Biochemist: What is the target, and where is its site?

Structural biologist: It is an ArsR family transcriptional regulator from Pseudomonadota. The site is a largely nonpolar helical surface with a few charged residues and neighbouring loops.

Biochemist: The target sequence is: MSYFDYHMEHVRLAVLRVLTEAPGYAGNDSVLASAIGALGLTVTRDQLRTQIAWLEEQNLITTVRPTPSLIVAKITERGCDVAKGVAVIPGVQRPSPGA

The starting binder, a nanobody, is: QVQLVESGGGPVEAGGSLRLSCAASGRDVEGYSIAWFRQAPGKEREFLSVLQLLFNRTSIADSVKGRFTMSRDPAKITVYLQMNGLKPEDTAVYYCAAIPFLFGGRSNIEKHVKDWGQGTQVTVSS

The predicted pose of the binder on its target:
Amino acid sequence: MSYFDYHMEHVRLAVLRVLTEAPGYAGNDSVLASAIGALGLTVTRDQLRTQIAWLEEQNLITTVRPTPSLIVAKITERGCDVAKGVAVIPGVQRPSPGA
Amino acid sequence: QVQLVESGGGPVEAGGSLRLSCAASGRDVEGYSIAWFRQAPGKEREFLSVLQLLFNRTSIADSVKGRFTMSRDPAKITVYLQMNGLKPEDTAVYYCAAIPFLFGGRSNIEKHVKDWGQGTQVTVSS
Repeated sequence: MSYFDYHMEHVRLAVLRVLTEAPGYAGNDSVLASAIGALGLTVTRDQLRTQIAWLEEQNLITTVRPTPSLIVAKITERGCDVAKGVAVIPGVQRPSPGA
Repeated sequence: QVQLVESGGGPVEAGGSLRLSCAASGRDVEGYSIAWFRQAPGKEREFLSVLQLLFNRTSIADSVKGRFTMSRDPAKITVYLQMNGLKPEDTAVYYCAAIPFLFGGRSNIEKHVKDWGQGTQVTVSS
């Protein structure tokens, strides 16, 4: 598994964890980018959107596009279980102390 | 890296009020949480409050709940600590601190601090 693959697995976990804290369990891709950046997880907007699409494919989040330039992600109950480490899914880093 | 500038400290009479300000800037600063701590002479640093900027979520330490509140300027990354009913035991150096996106339920907030301000002195006279 490449360093890029490990980095994206970390980004996926971080997206889920941020959404568990969000009002209504939902946040747009700009909000997610700011949170991820503050965590030191550098990604382009396109890379972030690719991870959002991957997470939706796994039924960990749902998305809507209020405009062509904006994606709003909402975490599912399954996504919350993964974020907490209650469930494990290949492709998402497991939460740990200091993650 | 987030840069932090505190202001608003000074002398105040017991029972009085002060509002401290923390101006924050830097890359991805909006994704950070901003916390207030204080340190009285000869004591360990004490957590007071934290504001998660993205979701505007606050937490206040029980020791100051009801007297201290946090807020922010919606137009700037400036966080305020409003201190009412001040007592001589509130005399301390007050620090603001920057924490990466702070997830709820975390204990020992100080361990997660990445950047500290230089501090502002609050002195409460009787």

Structural biologist: Numbering runs sequentially along each chain, without an antibody scheme. Every structure and outcome here is a model's prediction, untested by experiment. Each round makes substitutions in the parent, the best binder so far.

Biochemist: True or false: G to I at position 31, P to I at 100 and F to L at 101 weaken binding.

Structural biologist: True, predicted binding is much weaker, with no reliable pose. In the parent, G31 skims the target, P100 rests on target L39, and F101 covers target V18, E21, A35 and L39. Leucine may not fill that ring's space.

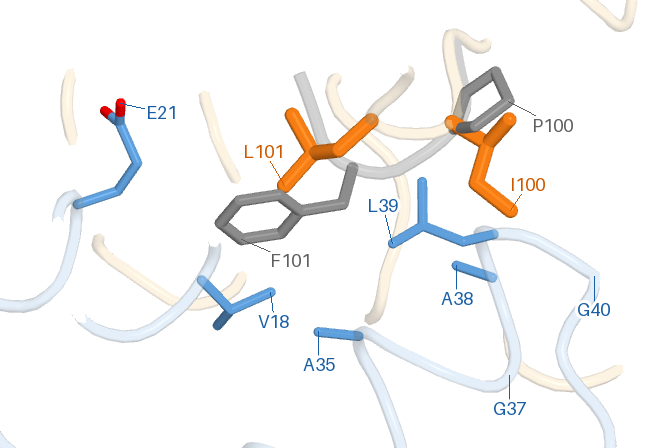
Positions 101 (F to L) and 100 (P to I) on the parent's pose near target V18 and L39, with old side chains gray, new ones orange and the target blue. Dashes in these pictures mark polar contacts in a single prediction; the discussion ignores those that don't recur across predictions.

Biochemist: Would F to V at position 55, R to K at 57 and P to Y at 100 change binding?

Structural biologist: Yes, it is predicted to be far weaker, and no dependable pose emerges. Valine probably cannot match F55's reach across target V18, E21, A22, P23 and V31. Lysine keeps R57's charge, but perhaps not its bonds to target E21.

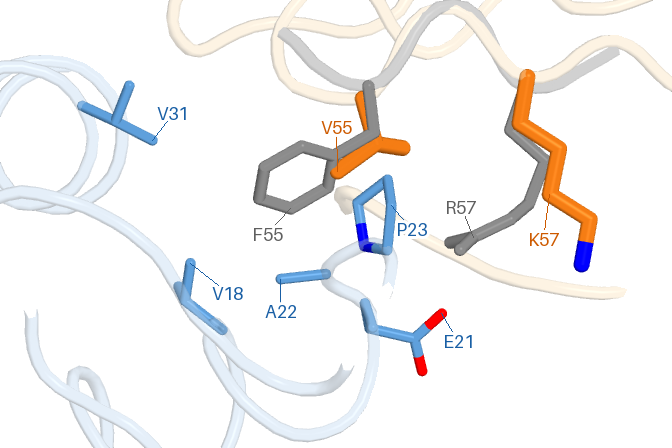
Positions 55 (F to V) and 57 (R to K) on the parent's pose, near target E21 and P23.

Biochemist: Do D to L at position 28, P to Y at 100 and F to M at 101 compromise recognition?

Structural biologist: Yes, severely in the prediction, leaving the placement uncertain. D28 lies against target G37 in the parent. Exchanging the rigid proline and phenylalanine may also loosen CDR3.

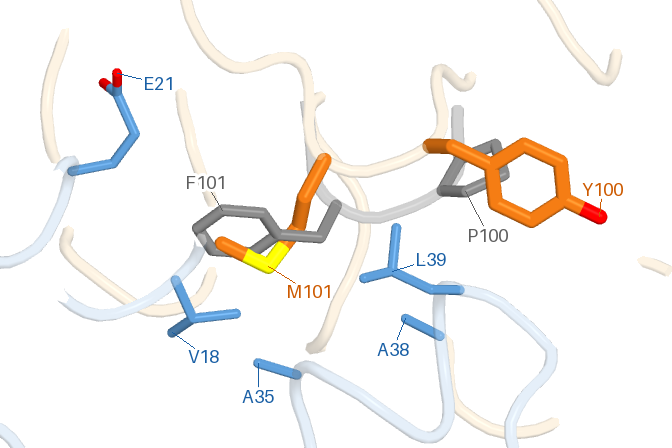
Positions 101 (F to M) and 100 (P to Y), near target V18 and L39.

Biochemist: Stronger or weaker, with Q to K at position 52, R to N at 57 and P to W at 100?

Structural biologist: Weaker, as modelled. K52 gains a salt bridge to target E21, while N57 loses the arginine's. W100 reaches target A38 as well as L39, but the binder's L54 and F55 lose packing, which may outweigh the gains.

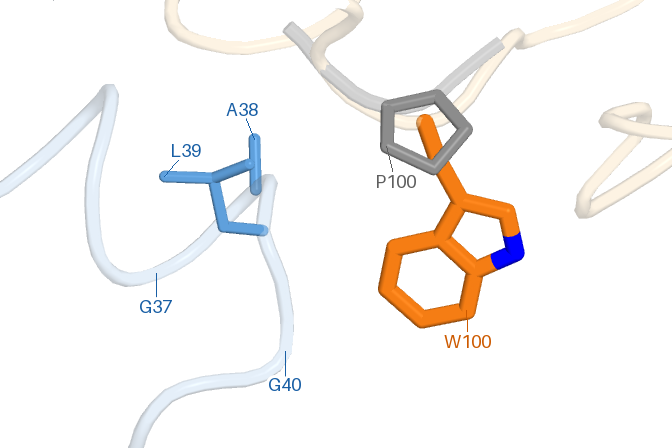
Position 100 (P to W), near target A38 and L39.

Biochemist: Is it a gain or a loss to change D to T at position 28, F to V at 101 and R to Y at 106?

Structural biologist: A large predicted loss, without a trustworthy pose. Tyrosine removes R106's like charge near target R17, but may forfeit its hydrogen bond to the target's A99 backbone. Valine offers much less surface than F101.

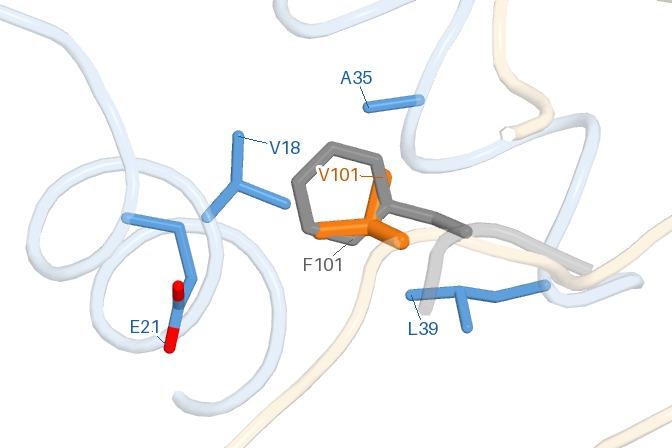
Position 101 (F to V), near target V18, A35 and L39.

Biochemist: True or false: L to V at position 54, F to L at 55 and G to Y at 104 weaken binding.

Structural biologist: True, greatly, in the model. V54 keeps target V31 but loses S34 and A35, and L55 retains only target E21 and A22. Y104 preserves its backbone bond to target E21, so the smaller CDR2 side chains are likelier suspects.

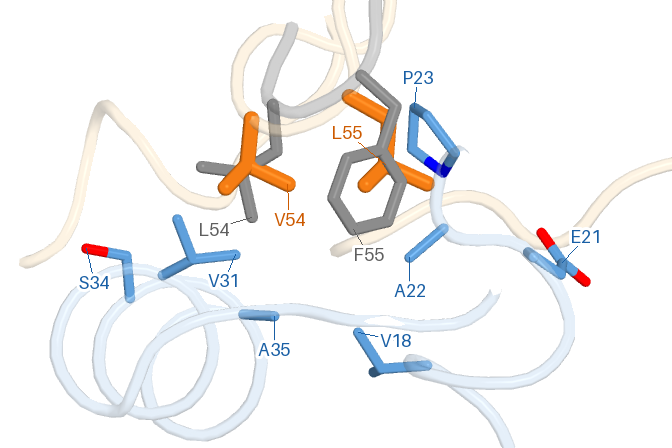
Positions 55 (F to L) and 54 (L to V), near target P23, V31 and A35.

Biochemist: Would Y to L at position 32, L to I at 54 and F to L at 55 alter binding?

Structural biologist: Yes, it is expected to be far weaker, with no convincing pose. Two rings go, including Y32's against target A38, and isoleucine's earlier branching may fit poorly against target V31.

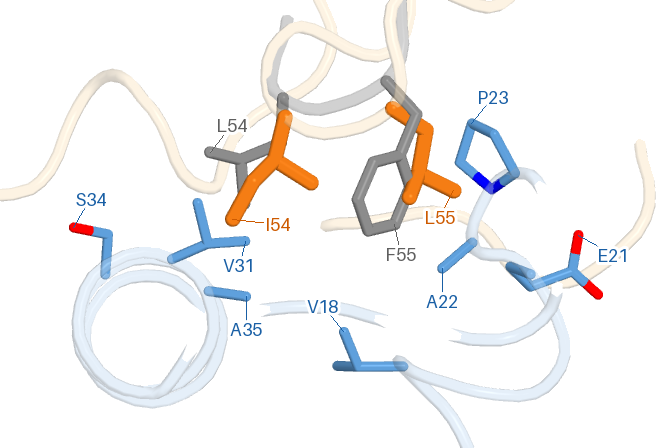
Positions 55 (F to L) and 54 (L to I), near target V31 and A35.

Biochemist: Do P to F at position 100, G to H at 104 and R to A at 106 compromise recognition?

Structural biologist: Yes, predicted recognition suffers greatly. F100 leaves target L39 and only grazes A38, so extra bulk buys no packing. H104 keeps the backbone bond, but A106 loses the arginine's bond to target A99.

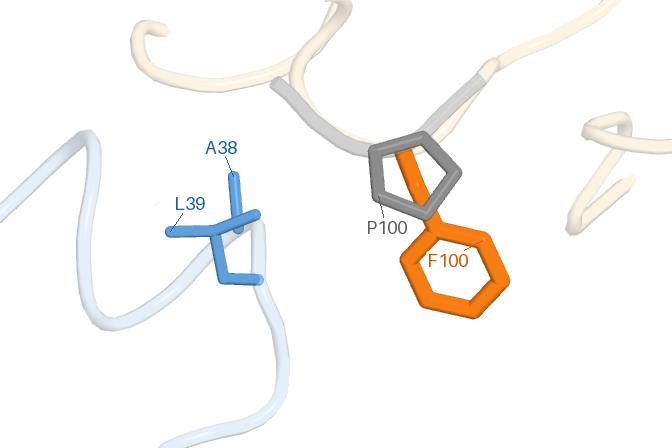
Position 100 (P to F), near target A38 and L39.

Biochemist: Stronger or weaker, with L to Y at position 54, F to Y at 55 and F to I at 101?

Structural biologist: Predicted weaker. The pose shifts, with Y54 hydrogen bonding to target N28 and Y55 to the target's A26 backbone. Those bonds apparently cannot compensate: I101 keeps only target A35, and R57 lets go of target E21.

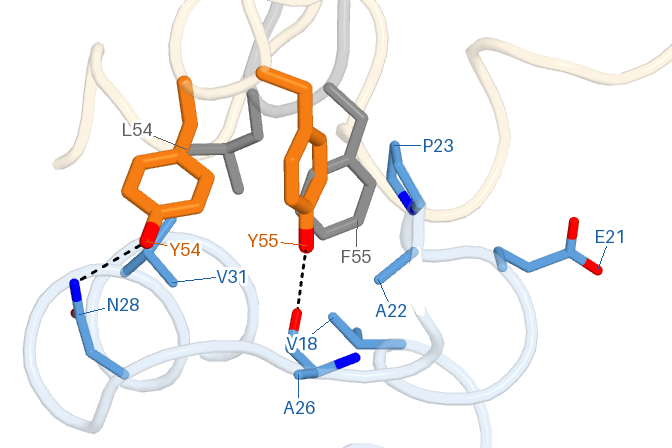
Positions 55 (F to Y) and 54 (L to Y), near target A26 and N28.

Biochemist: Gain or loss, for G to S at position 31, Y to A at 32 and F to Y at 103?

Structural biologist: A heavy computed loss, with the pose unresolved. Alanine removes the ring against target A38. The parent's F103 meets target R17, V18, E21 and L39, where a hydroxyl might be awkward to bury.

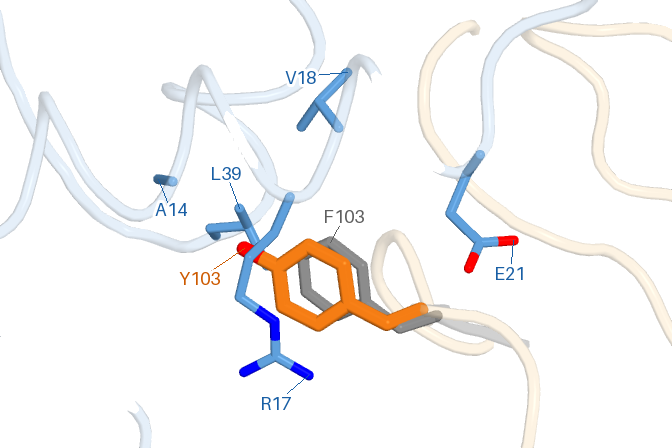
Position 103 (F to Y), near target R17, V18 and L39.

Biochemist: True or false: G to A at position 104, H to R at 112 and K to R at 114 weaken binding.

Structural biologist: False, predicted binding strengthens, and this becomes the parent. A104 gives up the backbone bond to target E21, while R112 brushes target G98 and R114 hydrogen bonds to the target's A38 backbone. The binder's P100 gains target A38 and L102 gains target R17, though L54 and F55 shed some packing. No single substitution can take the credit.

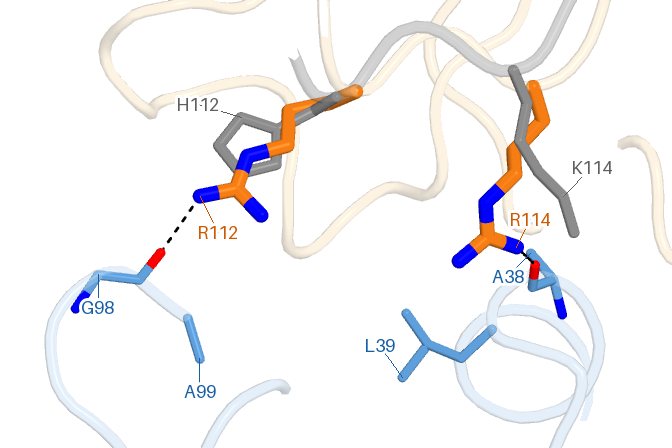
Positions 114 (K to R) and 112 (H to R), near target A38 and G98.

Biochemist: Would S to A at position 33, F to L at 103 and N to D at 108 change binding?

Structural biologist: Yes, it is modelled as stronger, and all three carry forward. F103 by now touches only target L39, and leucine keeps that contact. L102 adds target A14, perhaps helped by a smaller neighbour. Positions 33 and 108 make no lasting contact before or after.

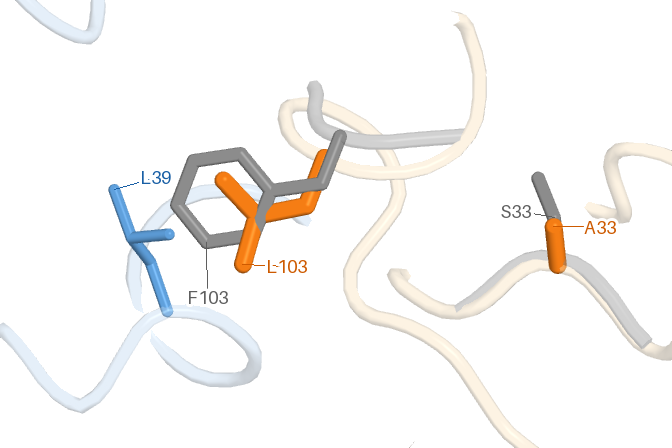
Positions 103 (F to L) and 33 (S to A), with target L39.

Biochemist: Do D to R at position 28, Y to R at 32 and R to T at 114 compromise recognition?

Structural biologist: Yes, drastically in the prediction, and no credible pose remains. Two long, charged side chains replace residues lying against target G37 and A38, which offer no countercharge. The parent's R114 now only skims target A38 and L39.

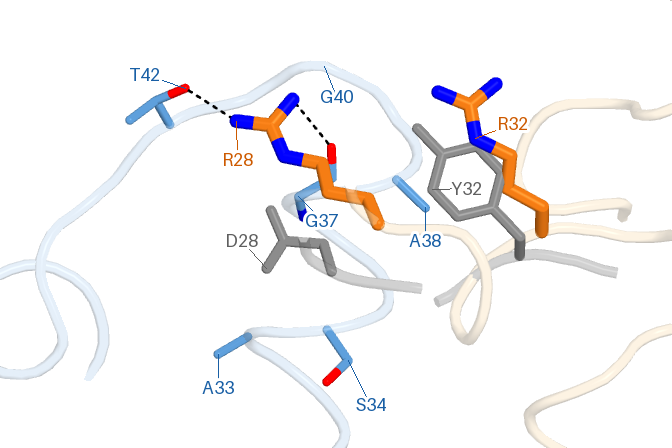
Positions 28 (D to R) and 32 (Y to R), near target G37 and A38.

Biochemist: Stronger or weaker, with D to N at position 28, V to I at 29 and R to K at 114?

Structural biologist: Neither; predicted binding is about equal, so the parent stays. The binder's N28 keeps target G37 and adds S34, I29 stays off the target, and K114 grazes it as arginine does. The negative charge at 28 seems dispensable.

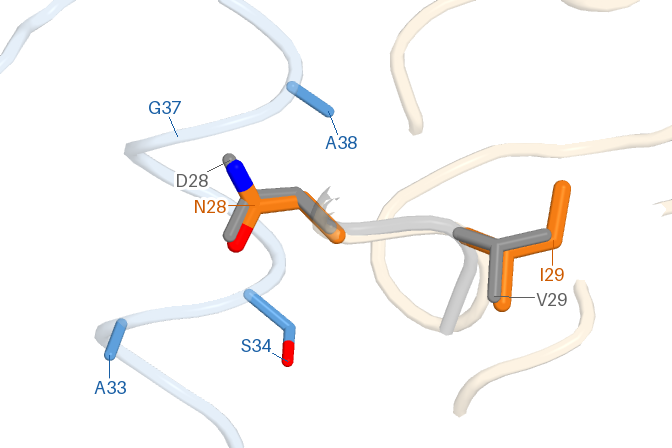
Positions 28 (D to N) and 29 (V to I), near target S34 and G37.

Biochemist: Gain or loss, for L to I at position 54, P to L at 100 and L to Y at 102?

Structural biologist: A large predicted loss, with no reliable placement. All three alter packing residues. The parent's L102 nestles among target A14, R17, V18 and L39, where tyrosine may be too bulky.

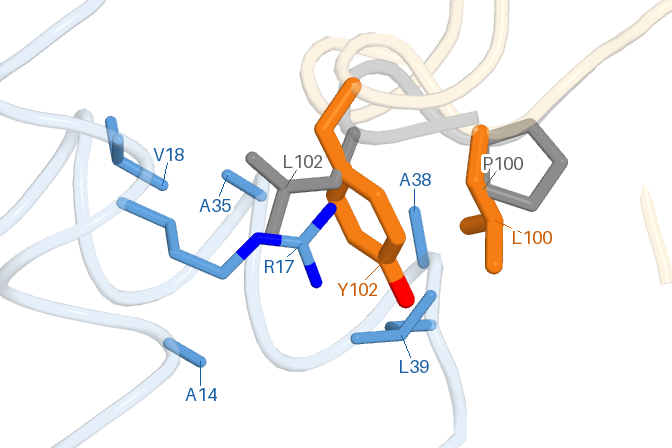
Positions 102 (L to Y) and 100 (P to L) on the parent's pose, near target V18 and L39.

Biochemist: True or false: E to R at position 30, L to N at 102 and R to M at 114 weaken binding.

Structural biologist: True, by a wide computed margin. R30 gains hydrogen bonds to target S30 and S34, and R57 regains its salt bridge. But N102 abandons the leucine's patch, M114 loses touch, and P100 and L103 lose contacts too. Polar gains seem unable to replace that packing.

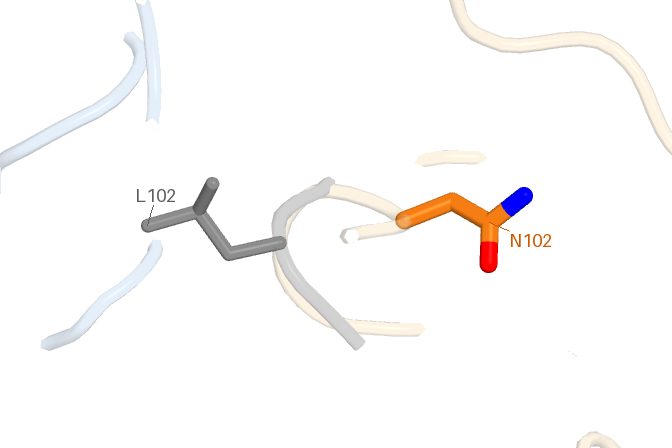
Position 102 (L to N), with the parent laid onto the new pose and no target residue close enough to draw.

Biochemist: Would I to L at position 34, Q to E at 52 and K to R at 111 affect binding?

Structural biologist: Yes, predicted binding is stronger, making this the parent. None of these positions steadily touches the target before or after, so contacts do not explain it.

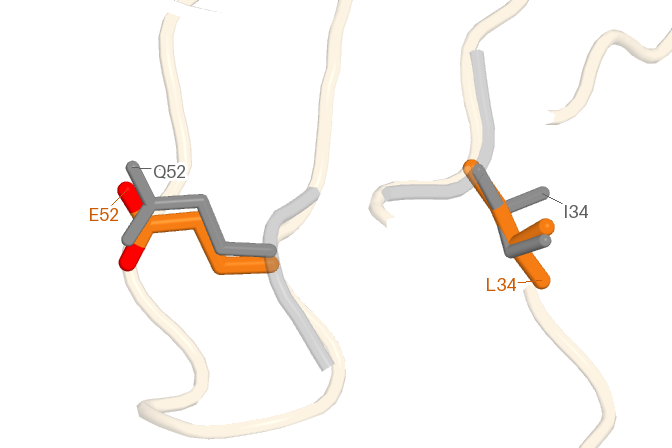
Positions 34 (I to L) and 52 (Q to E), with no target residue close enough to draw.

Biochemist: Do D to L at position 28, F to Y at 101 and R to W at 114 compromise recognition?

Structural biologist: Yes, predicted recognition falls sharply. L28 still meets target G37, and W114 settles against target L39. Y101 keeps target V18 but trades packing on E21 for a bond to its backbone. These modest changes do not explain so large a drop.

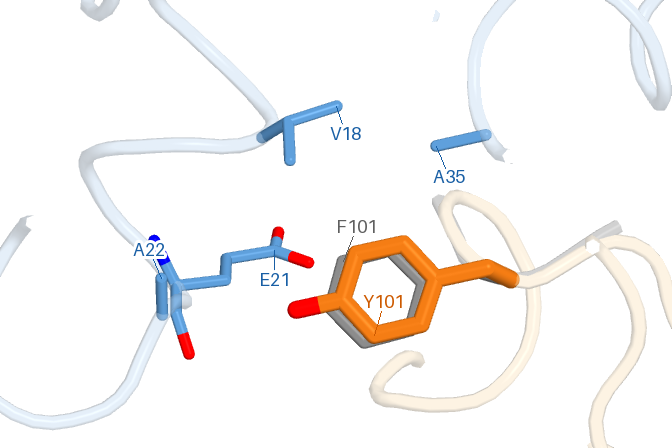
Position 101 (F to Y), near target V18 and E21.

Biochemist: Stronger or weaker, with E to L at position 30, P to G at 100 and L to V at 102?

Structural biologist: Far weaker in the model, with no firm pose. E30 only grazes target S34 in the parent. Glycine removes the proline ring from target A38 and L39, and valine may be too short for L102's patch.

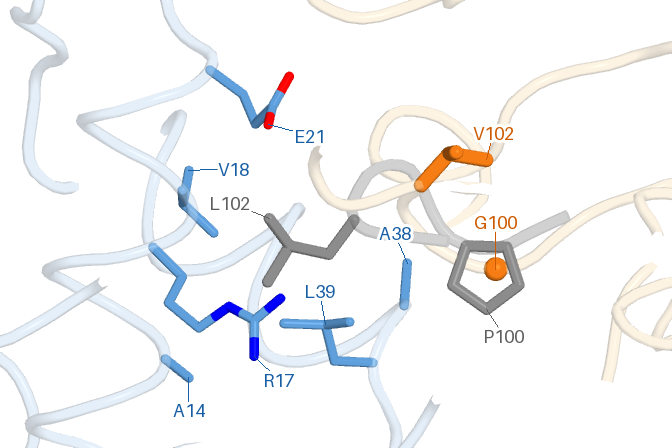
Positions 102 (L to V) and 100 (P to G), near target V18, A38 and L39.

Biochemist: Which design is best overall?

Structural biologist: The one from round 17, which also carries the substitutions of rounds 11 and 12. Its predicted binding is far better than the start's, with a confidently modelled interface.

Its sequence is: QVQLVESGGGPVEAGGSLRLSCAASGRDVEGYALAWFRQAPGKEREFLSVLELLFNRTSIADSVKGRFTMSRDPAKITVYLQMNGLKPEDTAVYYCAAIPFLLAGRSDIERRVRDWGQGTQVTVSS

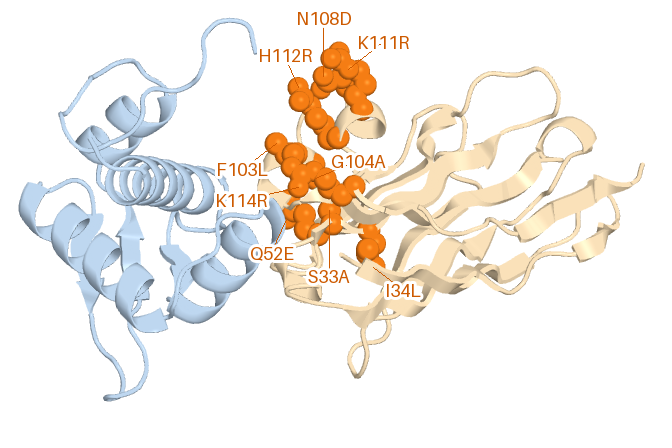
The final complex, with the target pale blue, the binder pale orange and side chains differing from the start as orange spheres.

Biochemist: What does this target want from a binder?

Structural biologist: The predictions favor closely fitted nonpolar side chains. In CDR3, compact P100 covers target A38 and L39, aromatic F101 covers V18 and E21, L102 fills the patch at A14, R17, V18 and L39, and L103 adds to L39. In CDR2, L54 meets target V31 and A35, F55 spans A22, P23 and V31, and R57 bonds to the E21 backbone, with no salt bridge needed. In CDR1, Y32 lies on target A38, and aspartate or asparagine at 28 suits target G37.

They disfavor resizing or reshaping binder positions 32, 54, 55 and 100 to 102, or trading their packing for polar bonds. Every variant altering those positions fares worse, though substitutions always come in threes, so individual blame remains an inference. The predicted gains come from mostly conservative changes around that core.